# Designing a minibinder against Tp0751

The target is Tp0751, from Treponema pallidum.

Target sequence: GSMASHGNAPPAPVGGAAQTHTQPPVQTAMRIALWNRATHGEQGALQHLLAGLWIQTEISPNSGDIHPLLFFDREHAEITFSRASVQEIFLVDSAHTHRKTVSFLTRNTAISSIRRRLEVTFESHAVIHVRAVEDVARLKIGSTSMWDGQYTRYHAGPASAPSPAAA

Starting binder sequence: MSEEARLFERQTRYLARFFKNMFRYKRRQMVELGEKARRYAGEGEKAREVARELRNLEYQYRTLQRMYRYFKRVRALQ

Structure prediction before any mutation:
């Protein structure tokens, strides 16, 4: 799923600090409600919140570089990492949820012997911390440390997401 | 238009352009790899390696296309 609104006062672009802006869009309210369901133990709730695009939170601005991206595609059971010209797609073999963490066991689509365990911990409905462990990944640019870090949920427009459901 | 809305529009435009450039880059790589596949036709292990590589590129290409179409649609609604 995606976190869409009509483009009005949405959560600010990447960079977490703007999460305090005025009224949340209807899509943000729907995510908060799903977050509450997750904290009450609803199975699959965190994975629904996780679906979509996440942008690594920039610690130091770099005007020329695109931040690392993680795309969680629940429909296709895929996790895509993208940075500059490098893209890696991992097939999800299993997912396990404990408290605010979703752990994935995955295989690289190109070389299935390359396996990665990803641990995704929610700090909020819109902020996660990603840690890649137990991997022997041969990244084009480097090791799995390249996608470790904090990511912020990209606020998607309403086109492919439902109009505010609260209508 | 609010400052926040302008920033969102700029980011969406940037992301659409980024994914467009990326799937076009992958398409070029697929063409080059297709030529390599023809050169290694009949060479067993090399042919299989190239086929695996091409399938992975196709996976990446399709995924990037989905991302591009999503942001393109978001832009059209702004």
């Amino acid at each position: 799923g995606s976190m869409a609104s009509h483009g009005n006062a949405p959560p600010a672009p990447v960079g977490g600090a703007a999460q305090t802006h005025t009224q949340p869009p209807v899509q943000t309210a729907m995510r908060i409600a799903l977050w509450n369901r997750a904290t009450h133990g609803e199975q699959g709730a965190l994975q629904h919140l996780l679906a979509g695009l996440w942008i690594q939170t920039e610690i130091s601005p770099n005007s020329g570089d695109i931040h690392p991206l993680l795309f969680f595609d629940r429909e296709h059971a895929e996790i895509t990492f993208s940075r500059a010209s490098v893209q890696e797609i991992f097939l999800v073999d299993s997912a396990h949820t404990h408290r605010k963490t979703v752990s994935f066991l995955t295989r690289n689509t190109a070389i299935s012997s390359i396996r990665r365990r990803l641990e995704v911990t929610f700090e909020s409905h819109a902020v996660i911390h990603v840690r890649a462990v137990e991997d022997v990944a041969r990244l084009k640019i480097g090791s799995t440390s390249m996608w470790d870090g904090q990511y912020t949920r990209y606020h998607a427009g309403p086109a492919s997401a439902p109009s505010p459901a609260a209508a | 238009m609010s400052e926040e809305a302008r920033l969102f529009e700029r980011q969406t435009r940037y992301l659409a352009r980024f994914f467009k450039n990326m799937f076009r880059y992958k398409r070029r790589q697929m063409v080059e790899l297709g030529e390599k596949a023809r050169r290694y036709a009949g060479e067993g292990e090399k042919a299989r390696e190239v086929a695996r590589e091409l399938r992975n590129l196709e996976y990446q290409y399709r995924t990037l296309q989905r991302m591009y179409r999503y942001f393109k649609r978001v832009r059209a609604l702004q």

All structures and outcomes here are computed, so statements about binding describe the quality of a predicted interface and have not been tested by experiment.

1. What does L77I do near the end of the binder's second helix? The starting design has no reliably modelled position on the target, so L77 has no known partners. Prediction: the variant ranks about the same, and the starting design remains the running best. Moving the branch point of this hydrophobic side chain leaves the binder's placement unresolved.

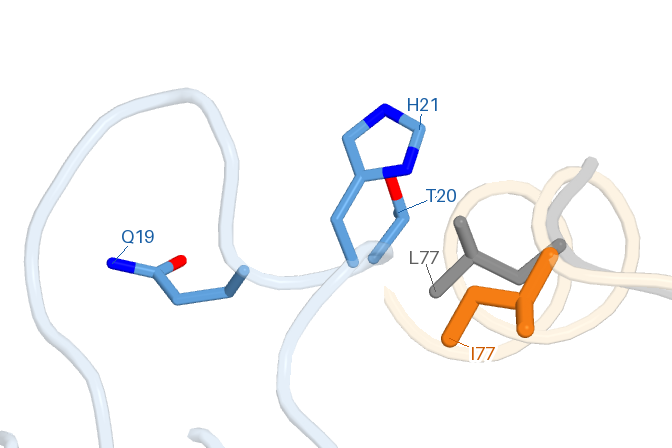
L77I near target Q19, T20 and H21, with the old binder laid onto the new pose, the old side chain gray, the new one orange and target residues blue. Dashes in these pictures mark polar contacts in a single prediction; some don't hold up in repeat predictions, and the text doesn't count them.

2. Does Q11N, which shortens an amide side chain in the binder's first helix, make a difference? No contacts can be assigned to Q11 in the running best. Prediction: the variant scores below the running best, so Q11 stays. It too lacks a dependable docking arrangement, leaving no contacts to explain the drop.

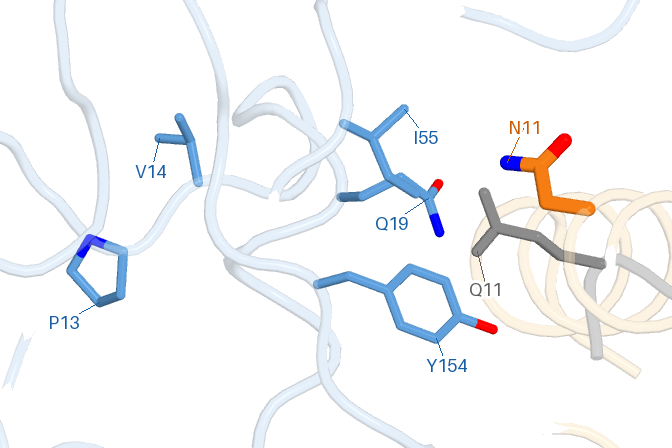
Binder substitution Q11N with target P13, V14, Q19, I55 and Y154.

3. What if the same glutamine, its partners unknown, becomes long and positively charged through Q11R? Prediction: the modelled interaction gets weaker, and the substitution is dropped. A shorter amide and a longer cation both rank below glutamine, but with the placement uncertain, the structural cause is unclear.

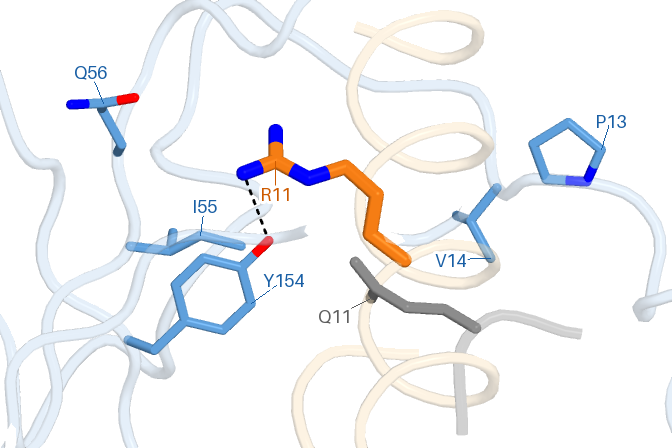
Binder substitution Q11R with target P13, V14, I55, Q56 and Y154.

4. How does arginine fare in the second helix, as N56R? It replaces a small, neutral amide with no established target contacts. Prediction: this variant ranks lower, and N56 is retained. The added length and charge bring no trustworthy model of the complex, so the loss cannot be traced to a particular neighbour.

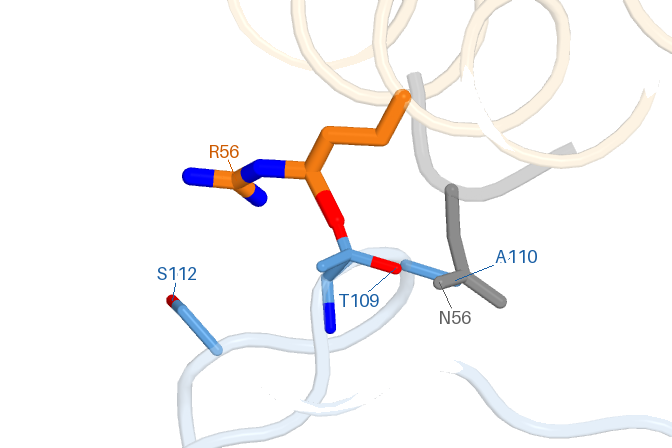
Binder substitution N56R beside target T109, A110 and S112.

5. What follows from L64H, which trades a second-helix leucine of unknown contacts for a more polar ring? Prediction: the substitution is expected to impair binding, and L64 stays. The binder's position remains uncertain. Histidine is less hydrophobic than leucine and favors helices less, and either property could contribute.

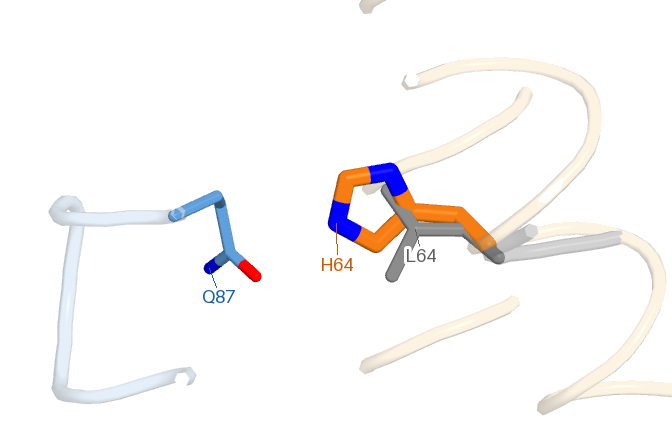
Binder substitution L64H beside target Q87.

6. Does side-chain length matter one turn earlier, where Q60N removes a methylene but keeps the amide? The partners of Q60 are likewise undetermined. Prediction: computed affinity falls, so the running best is unchanged. There are no reliable contacts to interpret, though asparagine's shorter reach and lower helix propensity are both possible reasons.

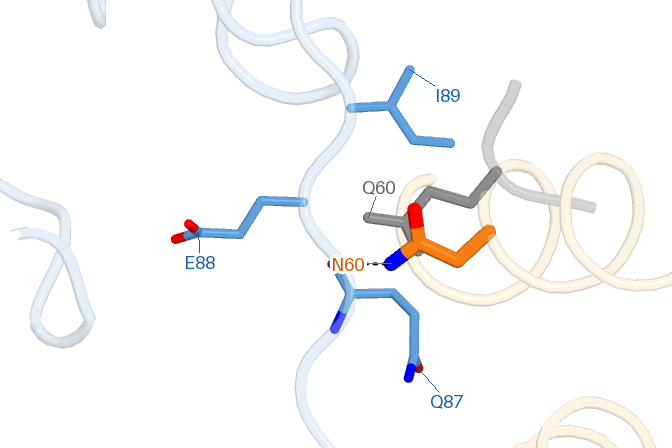
Binder substitution Q60N with target Q87, E88 and I89.

7. What happens when A5R puts a large, charged side chain near the start of the first helix? The alanine it replaces has no identifiable partner. Prediction: the variant scores about level with the running best and is not carried forward. R5 makes no consistent contact with the target, which may be why its bulk and charge matter little.

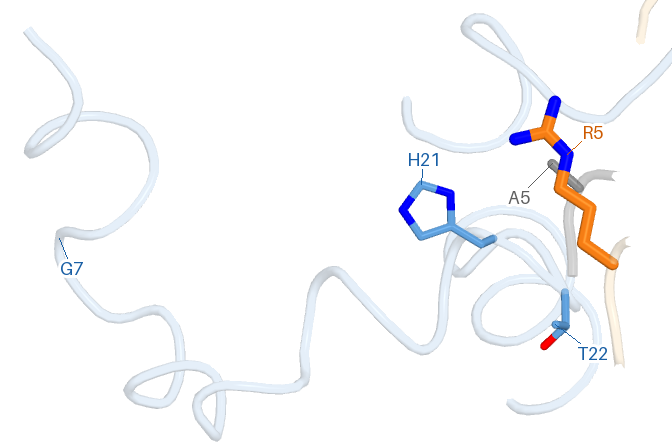
Binder substitution A5R with target G7, H21 and T22.

8. How does T63V, which exchanges a hydroxyl for a methyl group in the second helix, affect the design? T63 has no defined contacts in the starting model. Prediction: the variant ranks far higher and becomes the running best. The binder now has a well-defined position, with V63 resting against I89 on a target strand. Threonine and valine are nearly the same shape, so polarity is the likely explanation: burying a hydroxyl against isoleucine costs hydrogen bonds to water, whereas a methyl group suits that surface.

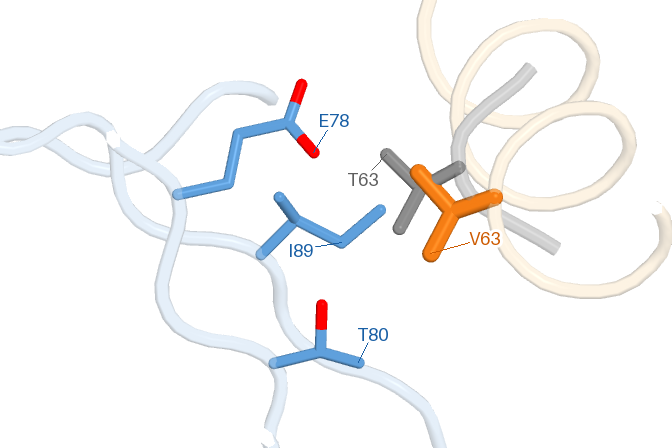
Binder substitution T63V with target E78, T80 and I89.

9. With V63 in place, what does Q11H do? In the running best, Q11 on the first helix lies against Y154 in a target loop. Prediction: the modelled interaction gets much weaker, and Q11 is kept. The binder can no longer be placed with confidence. Although histidine can stack with tyrosine, this site may need the particular reach and flexibility of glutamine.

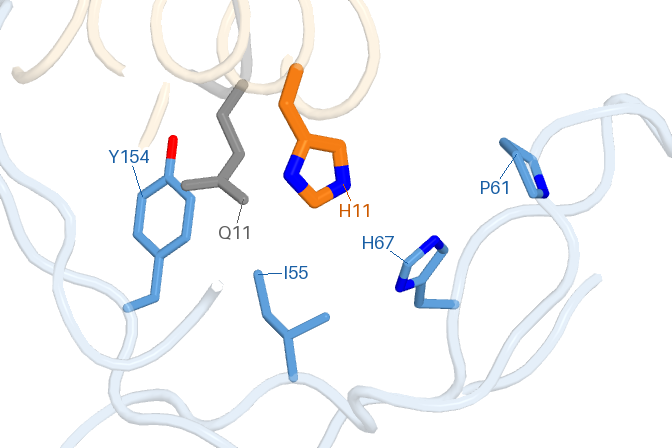
Binder substitution Q11H with target I55, P61, H67 and Y154.

10. What is the effect of making a charged second-helix position hydrophobic with R66L? R66 forms salt bridges with target D73 and E78 and leans against target H76. Prediction: the variant scores far below the running best and is set aside. Its docking becomes uncertain. Leucine cannot pair with either carboxylate, so the loss of those salt bridges is a plausible cause.

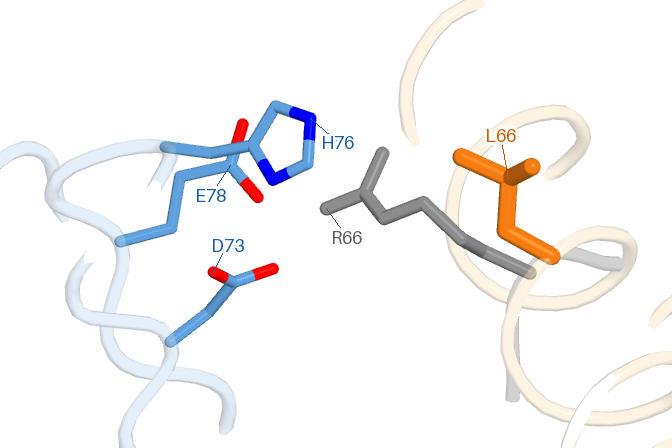
R66L near target D73, H76 and E78, with the variant laid onto the earlier design's pose.

11. Does trimming the end of the second helix with L77A change anything? In the running best, L77 has no persistent target partner. Prediction: computed affinity is essentially unchanged, and L77 stays. A77 finds no steady partner either, consistent with a position that contributes little in this arrangement. Elsewhere, binder F18 loses its contact with target L69 at no evident cost.

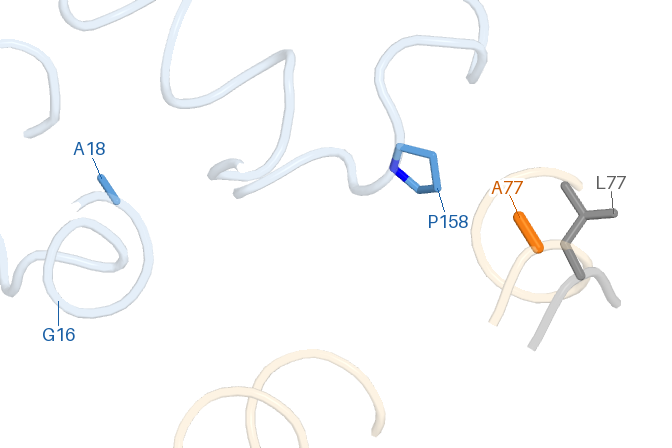
Binder substitution L77A with target G16, A18 and P158.

12. What about R73S, one turn earlier, which swaps a long cation for a small polar residue? R73 also lacks a steady contact with the target. Prediction: the variant ranks lower and is not kept. S73 only grazes target P162, and the binder shifts, bringing its Y70 against target Y154 while its F18 leaves target L69. These contacts do not clearly explain the result. Serine may support the helix less well, or the arginine's charge may matter at a distance.

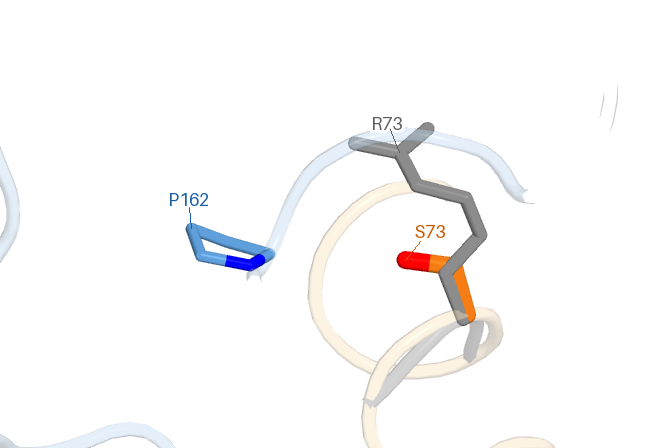
R73S near target P162, with the old binder laid onto the new pose.

13. How does the design respond to Y59K, which replaces an aromatic ring in the second helix with a flexible cation? Y59 hydrogen-bonds to target E78 and sits against target E78, I89 and T109. Prediction: computed affinity rises sharply, and this variant, carrying V63 as well, becomes the running best. K59 itself only brushes target I89 and T109, but the binder repositions. Its Y14 gains a hydrogen bond to the backbone of target H67, its L15 meets target I55, and its Y70 meets target G52. In exchange, binder F19 and Q60 lose their packing with target L69 and I89, respectively, and binder N56 loses a hydrogen bond to target T109. Removing the ring may let both helices settle more favorably, and a positive charge near E78 could also help.

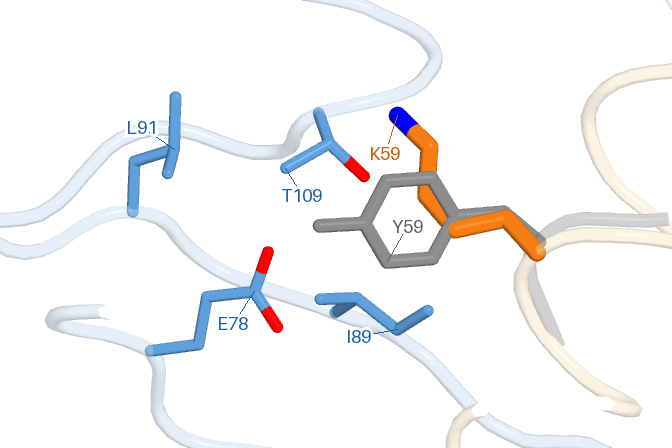
Binder substitution Y59K with target E78, I89, L91 and T109.

14. What does proline do late in the second helix, as V74P? V74 nestles against target Y154 and H155. Prediction: the variant ranks about level with the running best, which keeps V74. P74 holds no steady contact, and the binder moves. Its Y14 now touches target I55 and I66, and its K59 forms a salt bridge with target E78. Meanwhile, binder L15 leaves target L53, and binder K26 loses its hydrogen bonds to target Q87 and the S85 backbone. The gains may offset the losses, and proline probably disrupts less this close to a helix end.

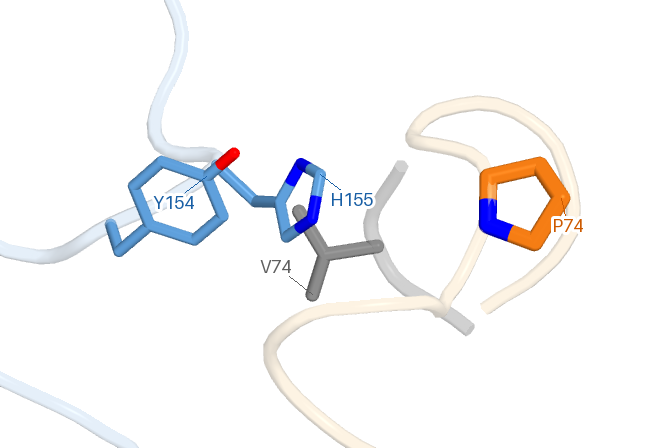
Binder substitution V74P beside target Y154 and H155.

15. How does Q11R fare now that the binder carries V63 and K59? Here Q11, on the first helix, lies against both I55 and Y154 of the target. Prediction: the substitution is expected to impair binding severely and is discarded. The model no longer settles on a credible complex. Arginine may be too long or too charged for this largely nonpolar spot. Together with the asparagine and histidine results, this suggests a preference for a neutral, flexible side chain of glutamine's length.

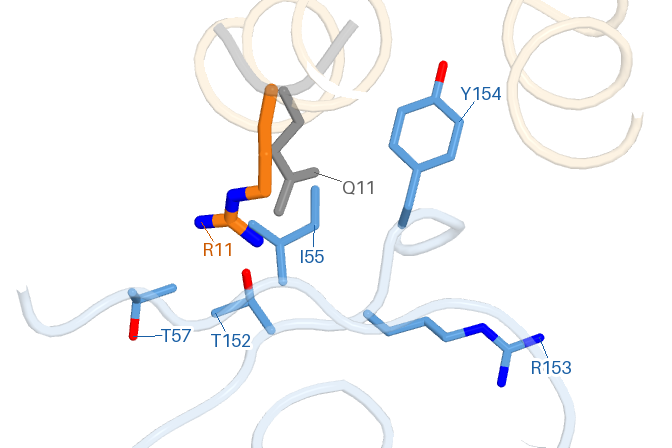
Q11R near target I55, T57, T152, R153 and Y154, with the variant laid onto the earlier design's pose.

16. What comes of E4Y, which exchanges an acid for an aromatic ring at the start of the first helix? E4 makes only glancing contact with target G157, P158 and S160. Prediction: the variant ranks far lower, so E4 remains. The binder's placement becomes unreliable, a larger effect than such light contacts explain. Glutamate near a helix's amino terminus often stabilizes it, and tyrosine may also be too bulky here, but both ideas are conjecture.

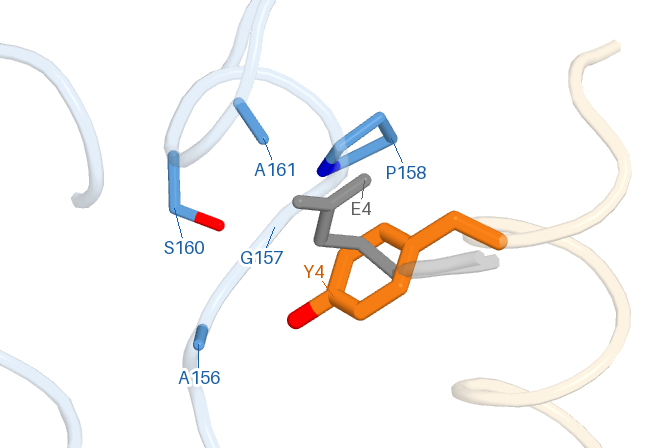
E4Y near target A156, G157, P158, S160 and A161, with the variant laid onto the earlier design's pose.

17. Does it matter which cation the second helix presents, as R66K asks? R66 bridges to target D73 and E78 while lying against target F71 and H76. Prediction: the modelled interaction gets far weaker, and R66 is retained. As with leucine, no dependable docking remains, so positive charge alone appears insufficient. Arginine's flat guanidinium group can share hydrogen bonds between carboxylates and lie against rings, a combination that lysine probably cannot reproduce.

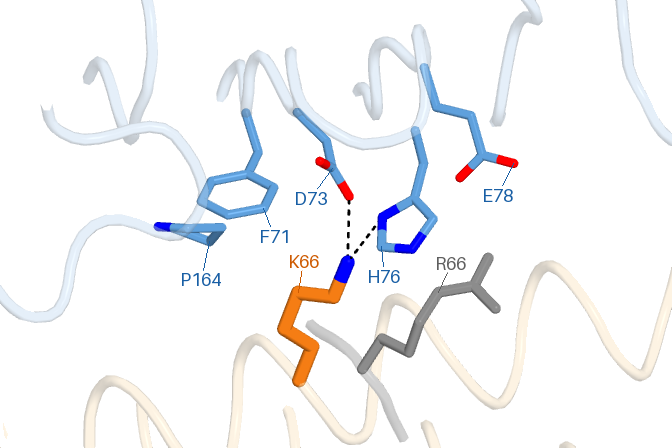
Binder substitution R66K with target F71, D73, H76, E78 and P164.

The best design overall carries T63V and Y59K. It ranks far above the starting design, and its interface is predicted with confidence.

Final binder sequence: MSEEARLFERQTRYLARFFKNMFRYKRRQMVELGEKARRYAGEGEKAREVARELRNLEKQYRVLQRMYRYFKRVRALQ

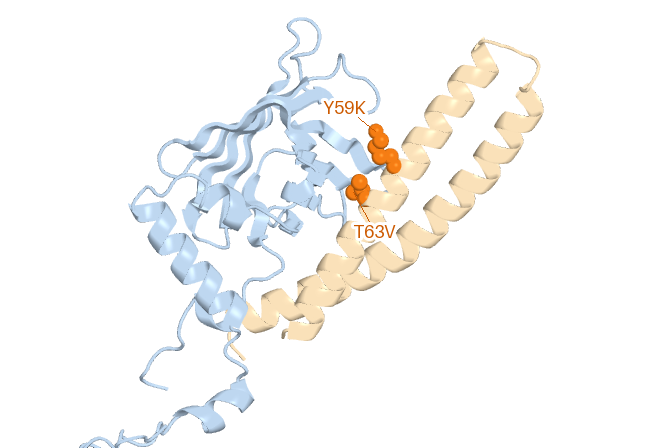
The whole final complex, with the target pale blue, the binder pale orange and the side chains that differ from the start, V63 and K59, as orange spheres.

The predictions favor a binder that lays two helices across the target's strands and neighbouring loops, combining hydrophobic packing with specific polar contacts. On the first helix, binder F8, Q11, T12 and L15 gather around target Y154. Binder L15 also reaches target L53, I55 and L69, while binder Y14 and K26 hydrogen-bond to the target backbone at H67 and S85. On the second helix, binder M67 and Y70 cover target F71, binder F71 and V74 meet target Y154, and binder Q60 and L64 lie against target Q87. Most of these positions are never varied, so their roles rest on the model alone.

The clearest preferences are for a small hydrophobic side chain, valine, at binder position 63 against target T80 and I89, arginine at 66 to engage target D73 and E78, and glutamine at 11 against target I55 and Y154. Lysine is favored over tyrosine at 59, apparently because of how the whole binder then sits, since the lysine itself makes little contact.

The predictions argue strongly against leucine or lysine at 66, histidine or arginine at 11, and tyrosine at 4. R73S also ranks lower, as do Q11N, N56R, Q60N and L64H, although those four are judged only in a design with uncertain placement. The substitutions tried at 5, 74 and 77 make little difference. Sparse contact does not by itself mark a position as free to change, since the predictions favor keeping both E4 and R73.